Substitutions in a minibinder against a DUF4433 domain-containing protein

The target is a DUF4433 domain-containing protein from Microbacteriaceae.

Target sequence: MTTAAQRVYHVTHVNNLEEILATGALVADASPAVNLSTDLTRELRSTAQVSAGGPMVSDFVCFYLTPSATLWEQLREGADDETRWSTAARTASSADFVFLVSTVEALGEGSVIADGDAAHSLTRFATGDSLTRMLERLHDSEDVQEAEALAVGPVSFESVQLIGVSNDKVRDRVKKLTSVKVVVHPPWFQGAE

Starting binder sequence: MLTEEERRAIVAFHQKMAEFHQRLEAAEEAGDPEGVRALVAEMERELEQEQERSRQLAARGEYPLLFKFVQEFSEEGRRKLRRRIEEL

A model of the two together, with the target as the first chain:
Amino acid sequence: MTTAAQRVYHVTHVNNLEEILATGALVADASPAVNLSTDLTRELRSTAQVSAGGPMVSDFVCFYLTPSATLWEQLREGADDETRWSTAARTASSADFVFLVSTVEALGEGSVIADGDAAHSLTRFATGDSLTRMLERLHDSEDVQEAEALAVGPVSFESVQLIGVSNDKVRDRVKKLTSVKVVVHPPWFQGAE
Amino acid sequence: MLTEEERRAIVAFHQKMAEFHQRLEAAEEAGDPEGVRALVAEMERELEQEQERSRQLAARGEYPLLFKFVQEFSEEGRRKLRRRIEEL
């Protein structure tokens, strides 16, 4: 399997798209119109180093490796954990979110793969030559649902290959904002069965 | 919100674990399964000590959110350490 083709998924509230498009990029440690994480969650990610003496996890733009990532599933189901999710996240419906889809290759040099929650101290990080081995290991593992791709910001919006949305109403709204391909894909927004 | 003391303790623990991961990777690349087992045992002890310290603080009504996060990463951590042994 080629690691360059590995899809990565950035989930955000649809109301954040105008700012992202105006900036032209996803940025690390953003303060978007709809902030999904609590201050504590953001603080904890600022304590985690990708390598000893290296950059902090909060210095990167975060992507998931699968549309069934555990953290996305929490958002989809109502974001009930008040220690992790903001009031805005907990009041949003799953249809209010969009997937910005890219690939590991498009994220560029310096990208990091974490084999779990990047804020957890026992998470292993892979860069450079070890990135392929990590992605191969994750492909066959349940860990892929916890894994993260960490991109050095800013990540150009030109790297986004498609935008996944829940329904036609959200698609029509997003198409007014950008010419990037918009795909209505309800399975990403529904519980597994 | 984390106190400055809490933040420093978390950062120090992350630094310690990052050093262990480097040593584990070196032992794995050298084909040294006894070294890997020894390092994993040492990491498990460090995790247990961090978990115990966190539990004691929570029992005093201090930092219950930190305790929640330490418990969460302890379960994931044990699973990851077991996987490294299984990969020998």

All structures and binding outcomes described here are computed, not measured.

The first variant is E72M+F73Y+R83P, all in binder helix 3. In the template, meaning the best design so far, E72 lies near the like-charged target D81, F73 rests on target H120, and R83 forms a salt bridge with target D143. According to the prediction, the variant binds worse than the template. Y73 touches target A119 as well as H120, but M72 and P83 find no lasting partner. Proline removes a salt bridge and probably strains the helix, though its effect cannot be separated from the others.

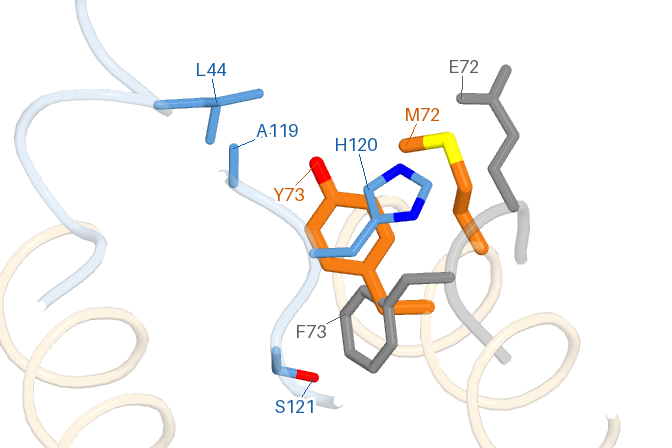
F73Y and E72M near target A119, H120 and S121, with old side chains in gray, new ones in orange and target residues in blue. Dashes in these pictures mark polar contacts in a single prediction; the text counts only contacts that most of the models share.

V11I+R79N+E87D replaces a helix 1 valine lying against target T47, a helix 3 arginine paired with target D143, and a glutamate that grazes target R137. Predicted affinity holds about steady, and the template stays. I11 keeps the T47 contact and adds a backbone hydrogen bond to target Q49, while N79 and D87 disengage. Gains and losses may cancel.

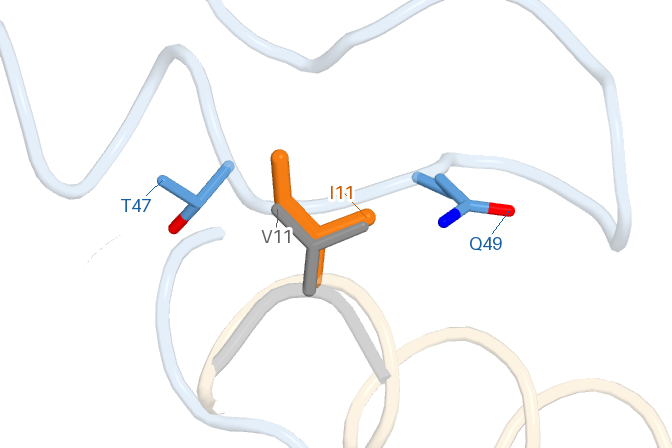
V11I beside target T47 and Q49.

H14R changes a helix 1 histidine that sits against target T47, A48 and S121 and hydrogen-bonds to the A119 backbone. In the model, it renders the binder neither more nor less potent, and it is not kept. Arginine preserves most of these contacts and hydrogen-bonds to T47, but binder I10 and V11 lose touch with that threonine, plausibly an even trade.

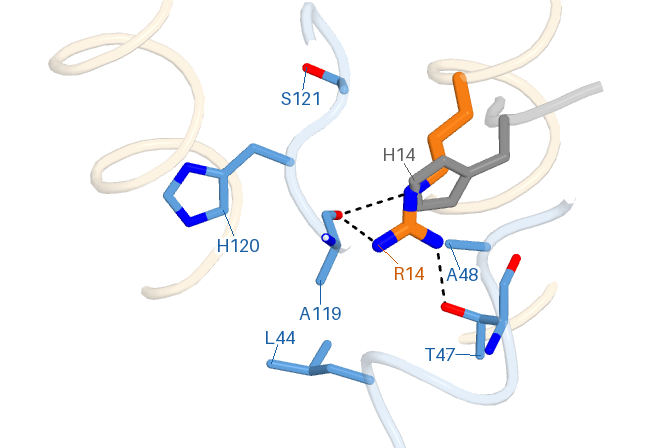
H14R among target T47, A48, A119 and S121.

E42Q+E48D+Y63F alters two positions in helix 2 and one in the following loop, none in steady contact with the target. Predicted binding improves, and this variant becomes the template. The new residues also stay clear of the target, so contacts do not explain the gain. An effect on the binder's own fold is possible, but no single substitution can be credited.

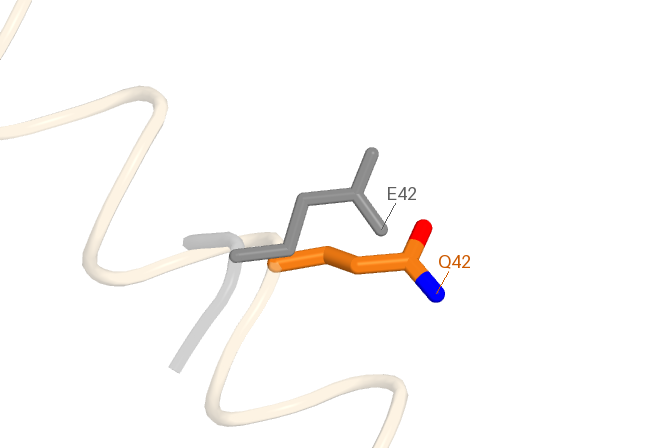
E42Q, with no target residue close enough to be drawn.

R78E reverses the charge of a helix 3 residue that only brushes target L122. With it in place, computed binding is far weaker than for the template. E78 brushes the same leucine, and binder E76 loses its hydrogen bond to target H120. That seems little for so large a drop; perhaps extra negative charge is unwelcome on a helix facing several target carboxylates.

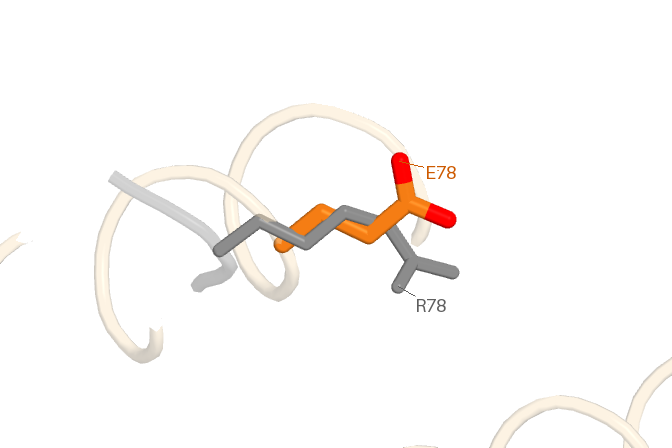
R78E, with no target residue near enough to appear.

F73I puts a branched aliphatic side chain in place of the ring that leans on target H120. The variant is predicted to bind much like the template and is set aside. I73 still meets H120, while binder H14 and H21 gain hydrogen bonds around target S121. An aromatic ring appears dispensable for this contact.

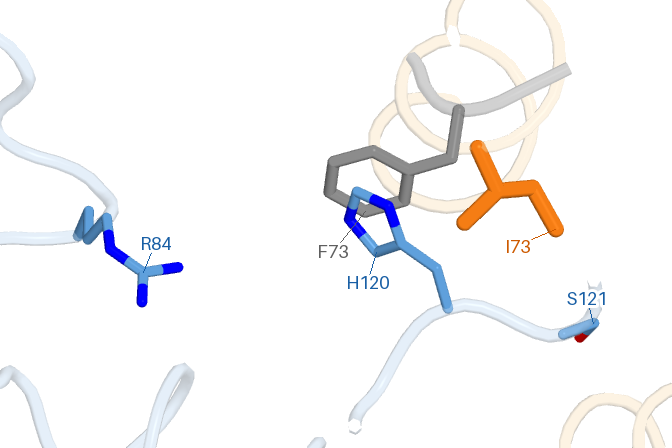
F73I with target R84, H120 and S121.

R79Q neutralizes the helix 3 arginine that pairs with target D143. Modelled affinity goes down. Q79 makes no stable contact, and binder E76 now sits near the like-charged D143 and loses its hydrogen bond to target H120. Arginine probably helps balance these acids, although its loss was tolerated in V11I+R79N+E87D, where the other substitutions may have compensated.

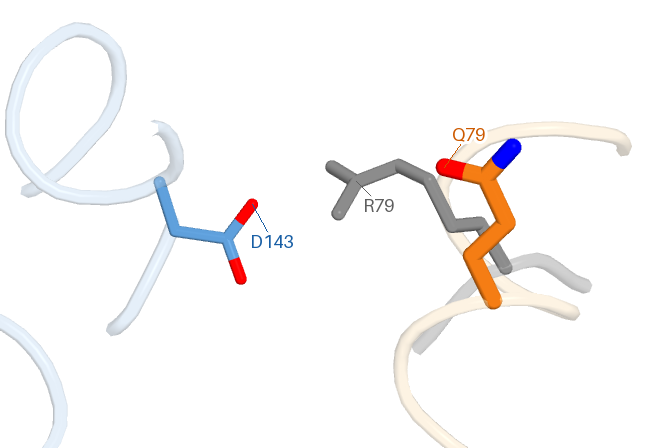
R79Q opposite target D143.

L65I changes the shape of a leucine early in helix 3 that contacts target L40. It renders the binder less potent in the prediction. I65 still reaches L40, but binder F69 comes away from target L44, and the bond between binder E76 and target H120 is lost. Branching next to the backbone may disturb how the helix seats.

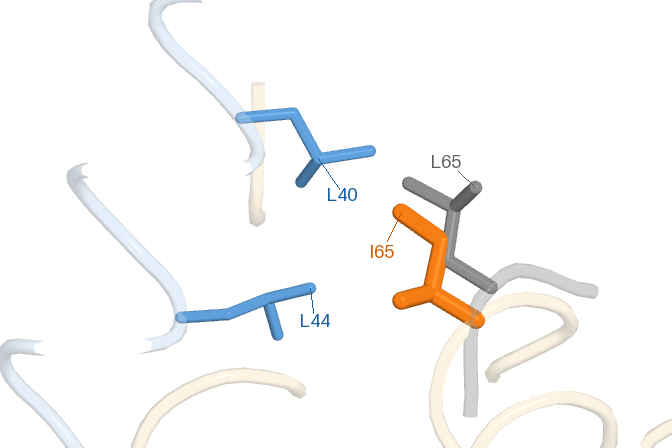
L65I next to target L40 and L44.

E25L replaces a helix 1 glutamate that makes only glancing contact with target R124, S130 and R133. Computed binding improves greatly, and the variant becomes the template. L25 lies against R124 and the whole pose shifts: binder I10 meets target L40, binder R7 trades its bond to the target S46 backbone for contact with D39 and a salt bridge to E43, and binder L2 leaves E43. Arginine offers a nonpolar stalk as well as a charged tip, and leucine likely exploits that surface while also favoring the helix.

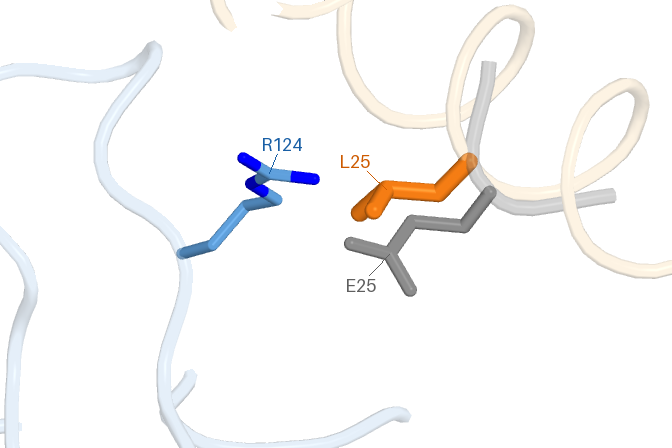
E25L beside target R124, with the old binder laid onto the new pose.

L25Q+E72K+G77I changes that leucine on target R124, the glutamate near target D81, and a helix 3 glycine that skims target H120 and L122. With these in place, predicted binding is weaker than for the template. K72 forms a salt bridge with D81 and I77 reaches L122, but Q25 hardly meets R124. Losing the leucine may outweigh both additions, or isoleucine may crowd the interface; the variant cannot distinguish these.

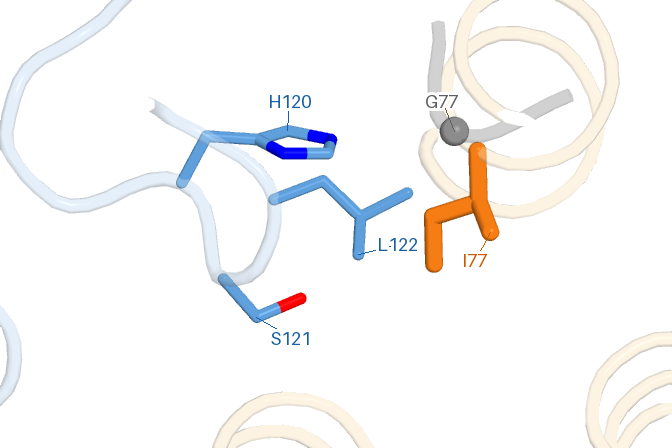
G77I facing target H120, S121 and L122.

M1G+K68E+E72L involves the binder's first residue, now without a steady partner, a helix 3 lysine at the fringe of target D80 and D81, and again the glutamate near D81. According to the prediction, it binds about as well as the template, which is retained. L72 rests on D81, while E68 touches target T83 but also approaches D81. One charge repulsion seems to have been exchanged for another.

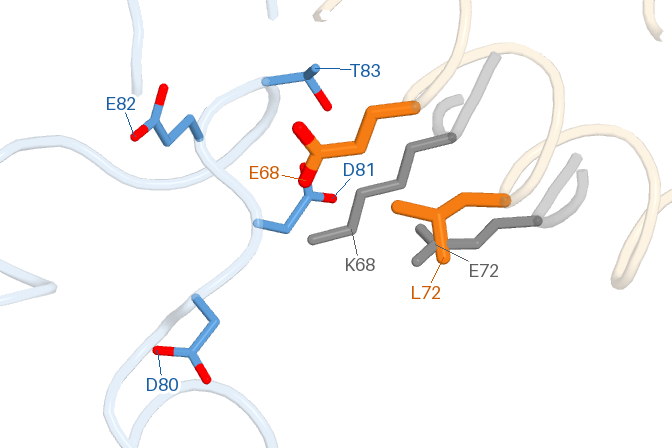
K68E and E72L along target D80, D81, E82 and T83.

K68R keeps the charge of the same lysine at the edge of target D80 and D81. Expected affinity holds steady, so lysine stays. R68 contacts both aspartates, forming a salt bridge with D80 and a hydrogen bond to its backbone. Such pairs may earn little at the rim of an interface, where water competes for them.

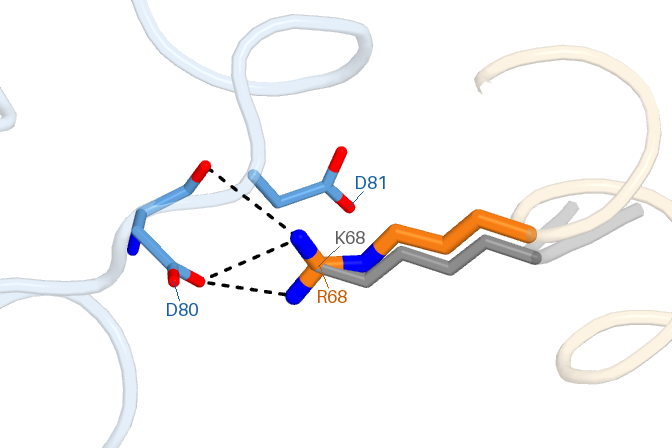
K68R beside target D80 and D81.

M43W enlarges a helix 2 methionine that touches target L122. The substitution is predicted to make the binder less potent. Tryptophan touches L122 too, and the small changes elsewhere offer no clear explanation. A large, rigid ring may fit between the binder's helices less easily than flexible methionine.

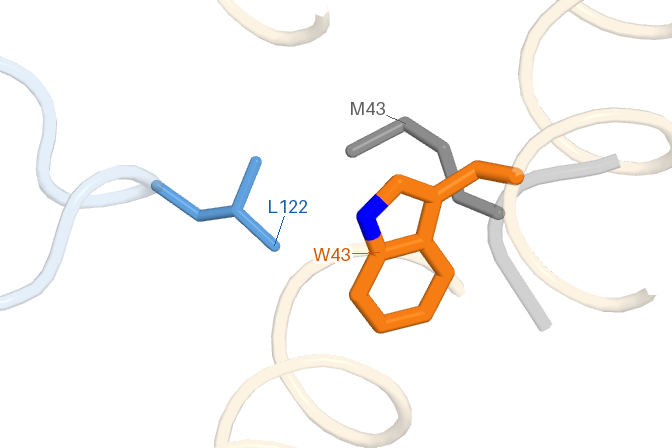
M43W next to target L122.

E76Y replaces a helix 3 glutamate lying on target H120, close to the acidic D143 and E146. Modelled binding is essentially unaffected, and the template stands. Y76 contacts H120 and E146 and hydrogen-bonds to target T123 and the D117 backbone. Binder R79 switches from D143 to E146, while binder K80 picks up D143 and leaves H120, suggesting a rearranged network with no net benefit.

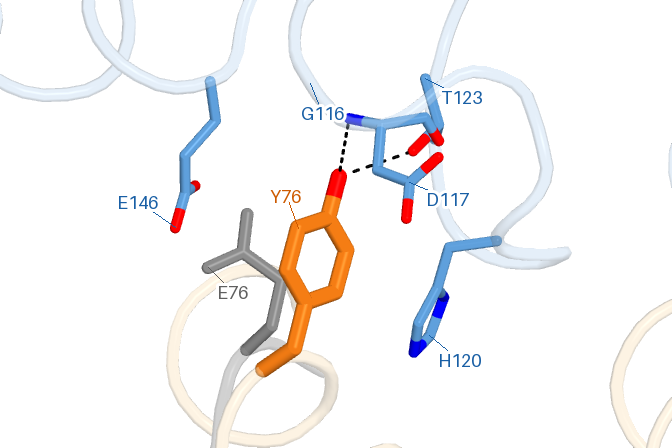
E76Y among target D117, H120, T123 and E146.

L2I alters a leucine in the binder's N-terminal loop that sits on target L40. With it in place, computed binding is about the same as for the template, and it is not carried forward. I2 only grazes L40, so this contact appears to matter little. Binder L25 also slips off target R124, a caution that this one contact may not account for all of the benefit of E25L.

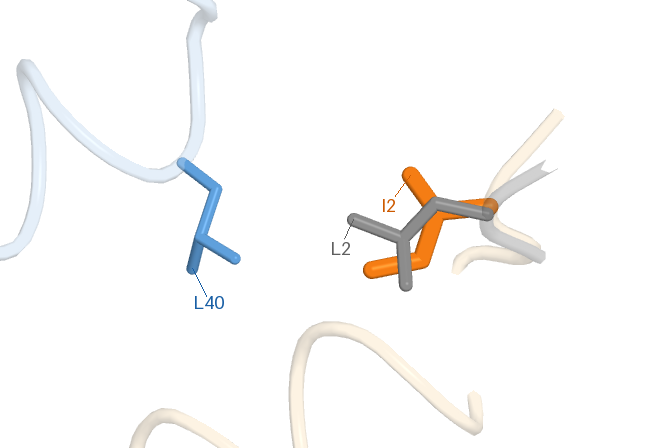
L2I near target L40.

F73Q+K80D+E87D changes three helix 3 residues. F73 spans target H120, S121 and L122, K80 pairs with target D115 while lying across H120 and L122, and E87 pairs with target R124. The variant is predicted to bind far worse than the template. The pose shifts, Q73 holds H120 and S121 but not L122, and both salt bridges disappear. Binder M43 also leaves L122, and binder L25 leaves R124. Uncovering L122 and giving D115 an acid in place of its partner are both plausible causes.

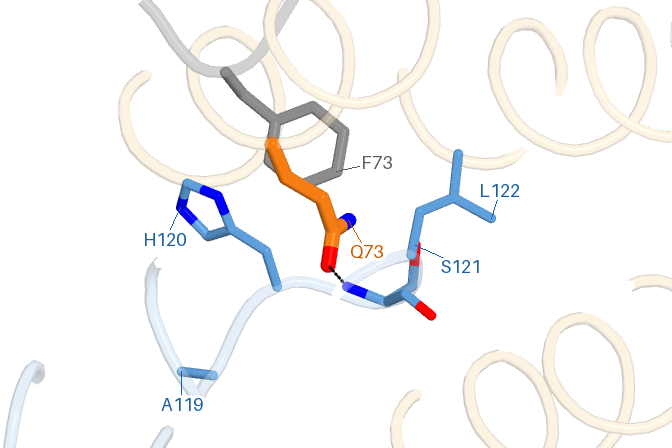
F73Q against target A119, H120, S121 and L122.

H21Y+K80R+E87D changes the same partners of target D115 and R124, along with a helix 1 histidine that touches target L122 and hydrogen-bonds to the S121 backbone. Predicted affinity falls sharply. Both salt bridges survive, so lost charge pairing is unlikely to be the cause. Y21 stays on L122 but bonds to the target T123 backbone instead, and binder L25 and R7 lose their contacts with target R124 and D39, respectively. The bulkier side chains may displace helix 1, though none is tested alone.

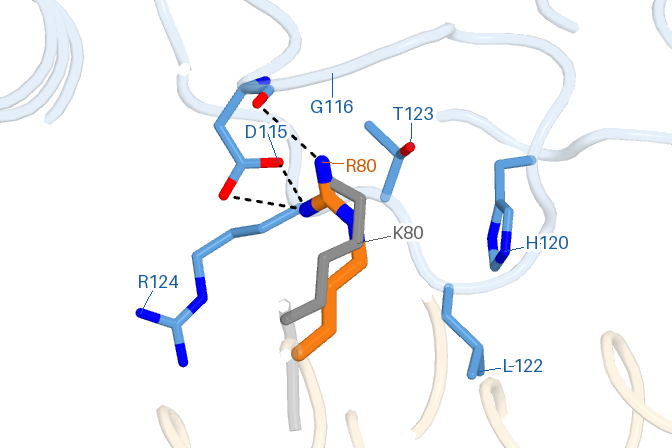
K80R with target D115, L122, T123 and R124.

L25P places proline in helix 1 where leucine lies against target R124. In the model, it renders the binder far less potent. P25 has no lasting target contact and binder R7 leaves target D39; a new salt bridge from binder E28 to R124 does not make up the difference. Proline lacks the amide hydrogen that a helix needs, so it probably distorts the backbone besides removing the leucine's packing.

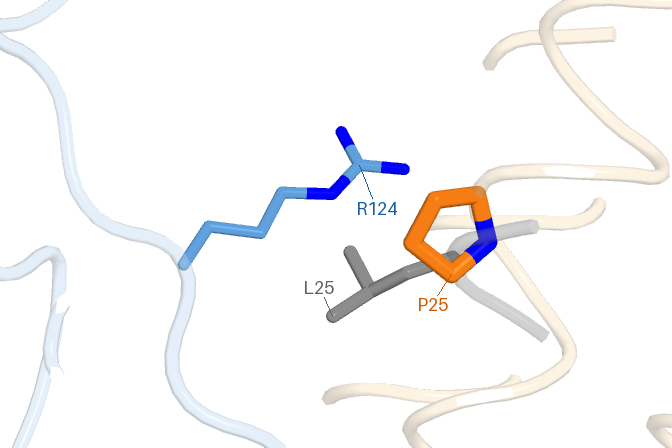
L25P beside target R124.

The best design overall carries E25L+E42Q+E48D+Y63F. It is predicted to bind far better than the starting binder, and its interface is modelled with confidence.

Final binder sequence: MLTEEERRAIVAFHQKMAEFHQRLLAAEEAGDPEGVRALVAQMERELDQEQERSRQLAARGEFPLLFKFVQEFSEEGRRKLRRRIEEL

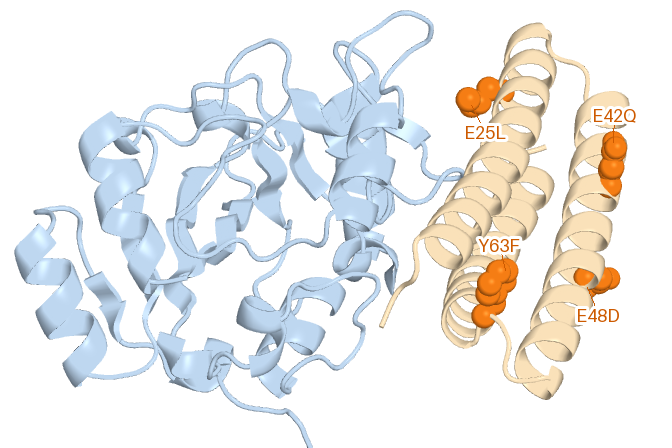
The whole final complex, with the target in pale blue, the binder in pale orange and side chains that differ from the start as orange spheres.

The predictions favor a binder that encloses the target loop from A119 to L122, using histidines at binder positions 14 and 21 for backbone hydrogen bonds and nonpolar side chains at 43, 73 and 81 around L122. Leucine at 25, beside target R124, gives the clearest single gain. Binder L2, I10 and F69 cover target L40 and L44, while binder R7, R79, K80 and R83 supply positive charge to target E43, D115 and D143, and binder E87 pairs with target R124. Away from the interface, binder Q42, D48 and F63 are favored as a group.

The predictions argue against proline in the contacting helices, an acid at binder position 78, glutamine at 79, tryptophan at 43 and isoleucine at 65, and against the combined substitutions that disturb positions 21 or 73 along with 80 and 87. Extra polar contacts from positions 14, 68 and 76 are tolerated but bring no expected gain in affinity.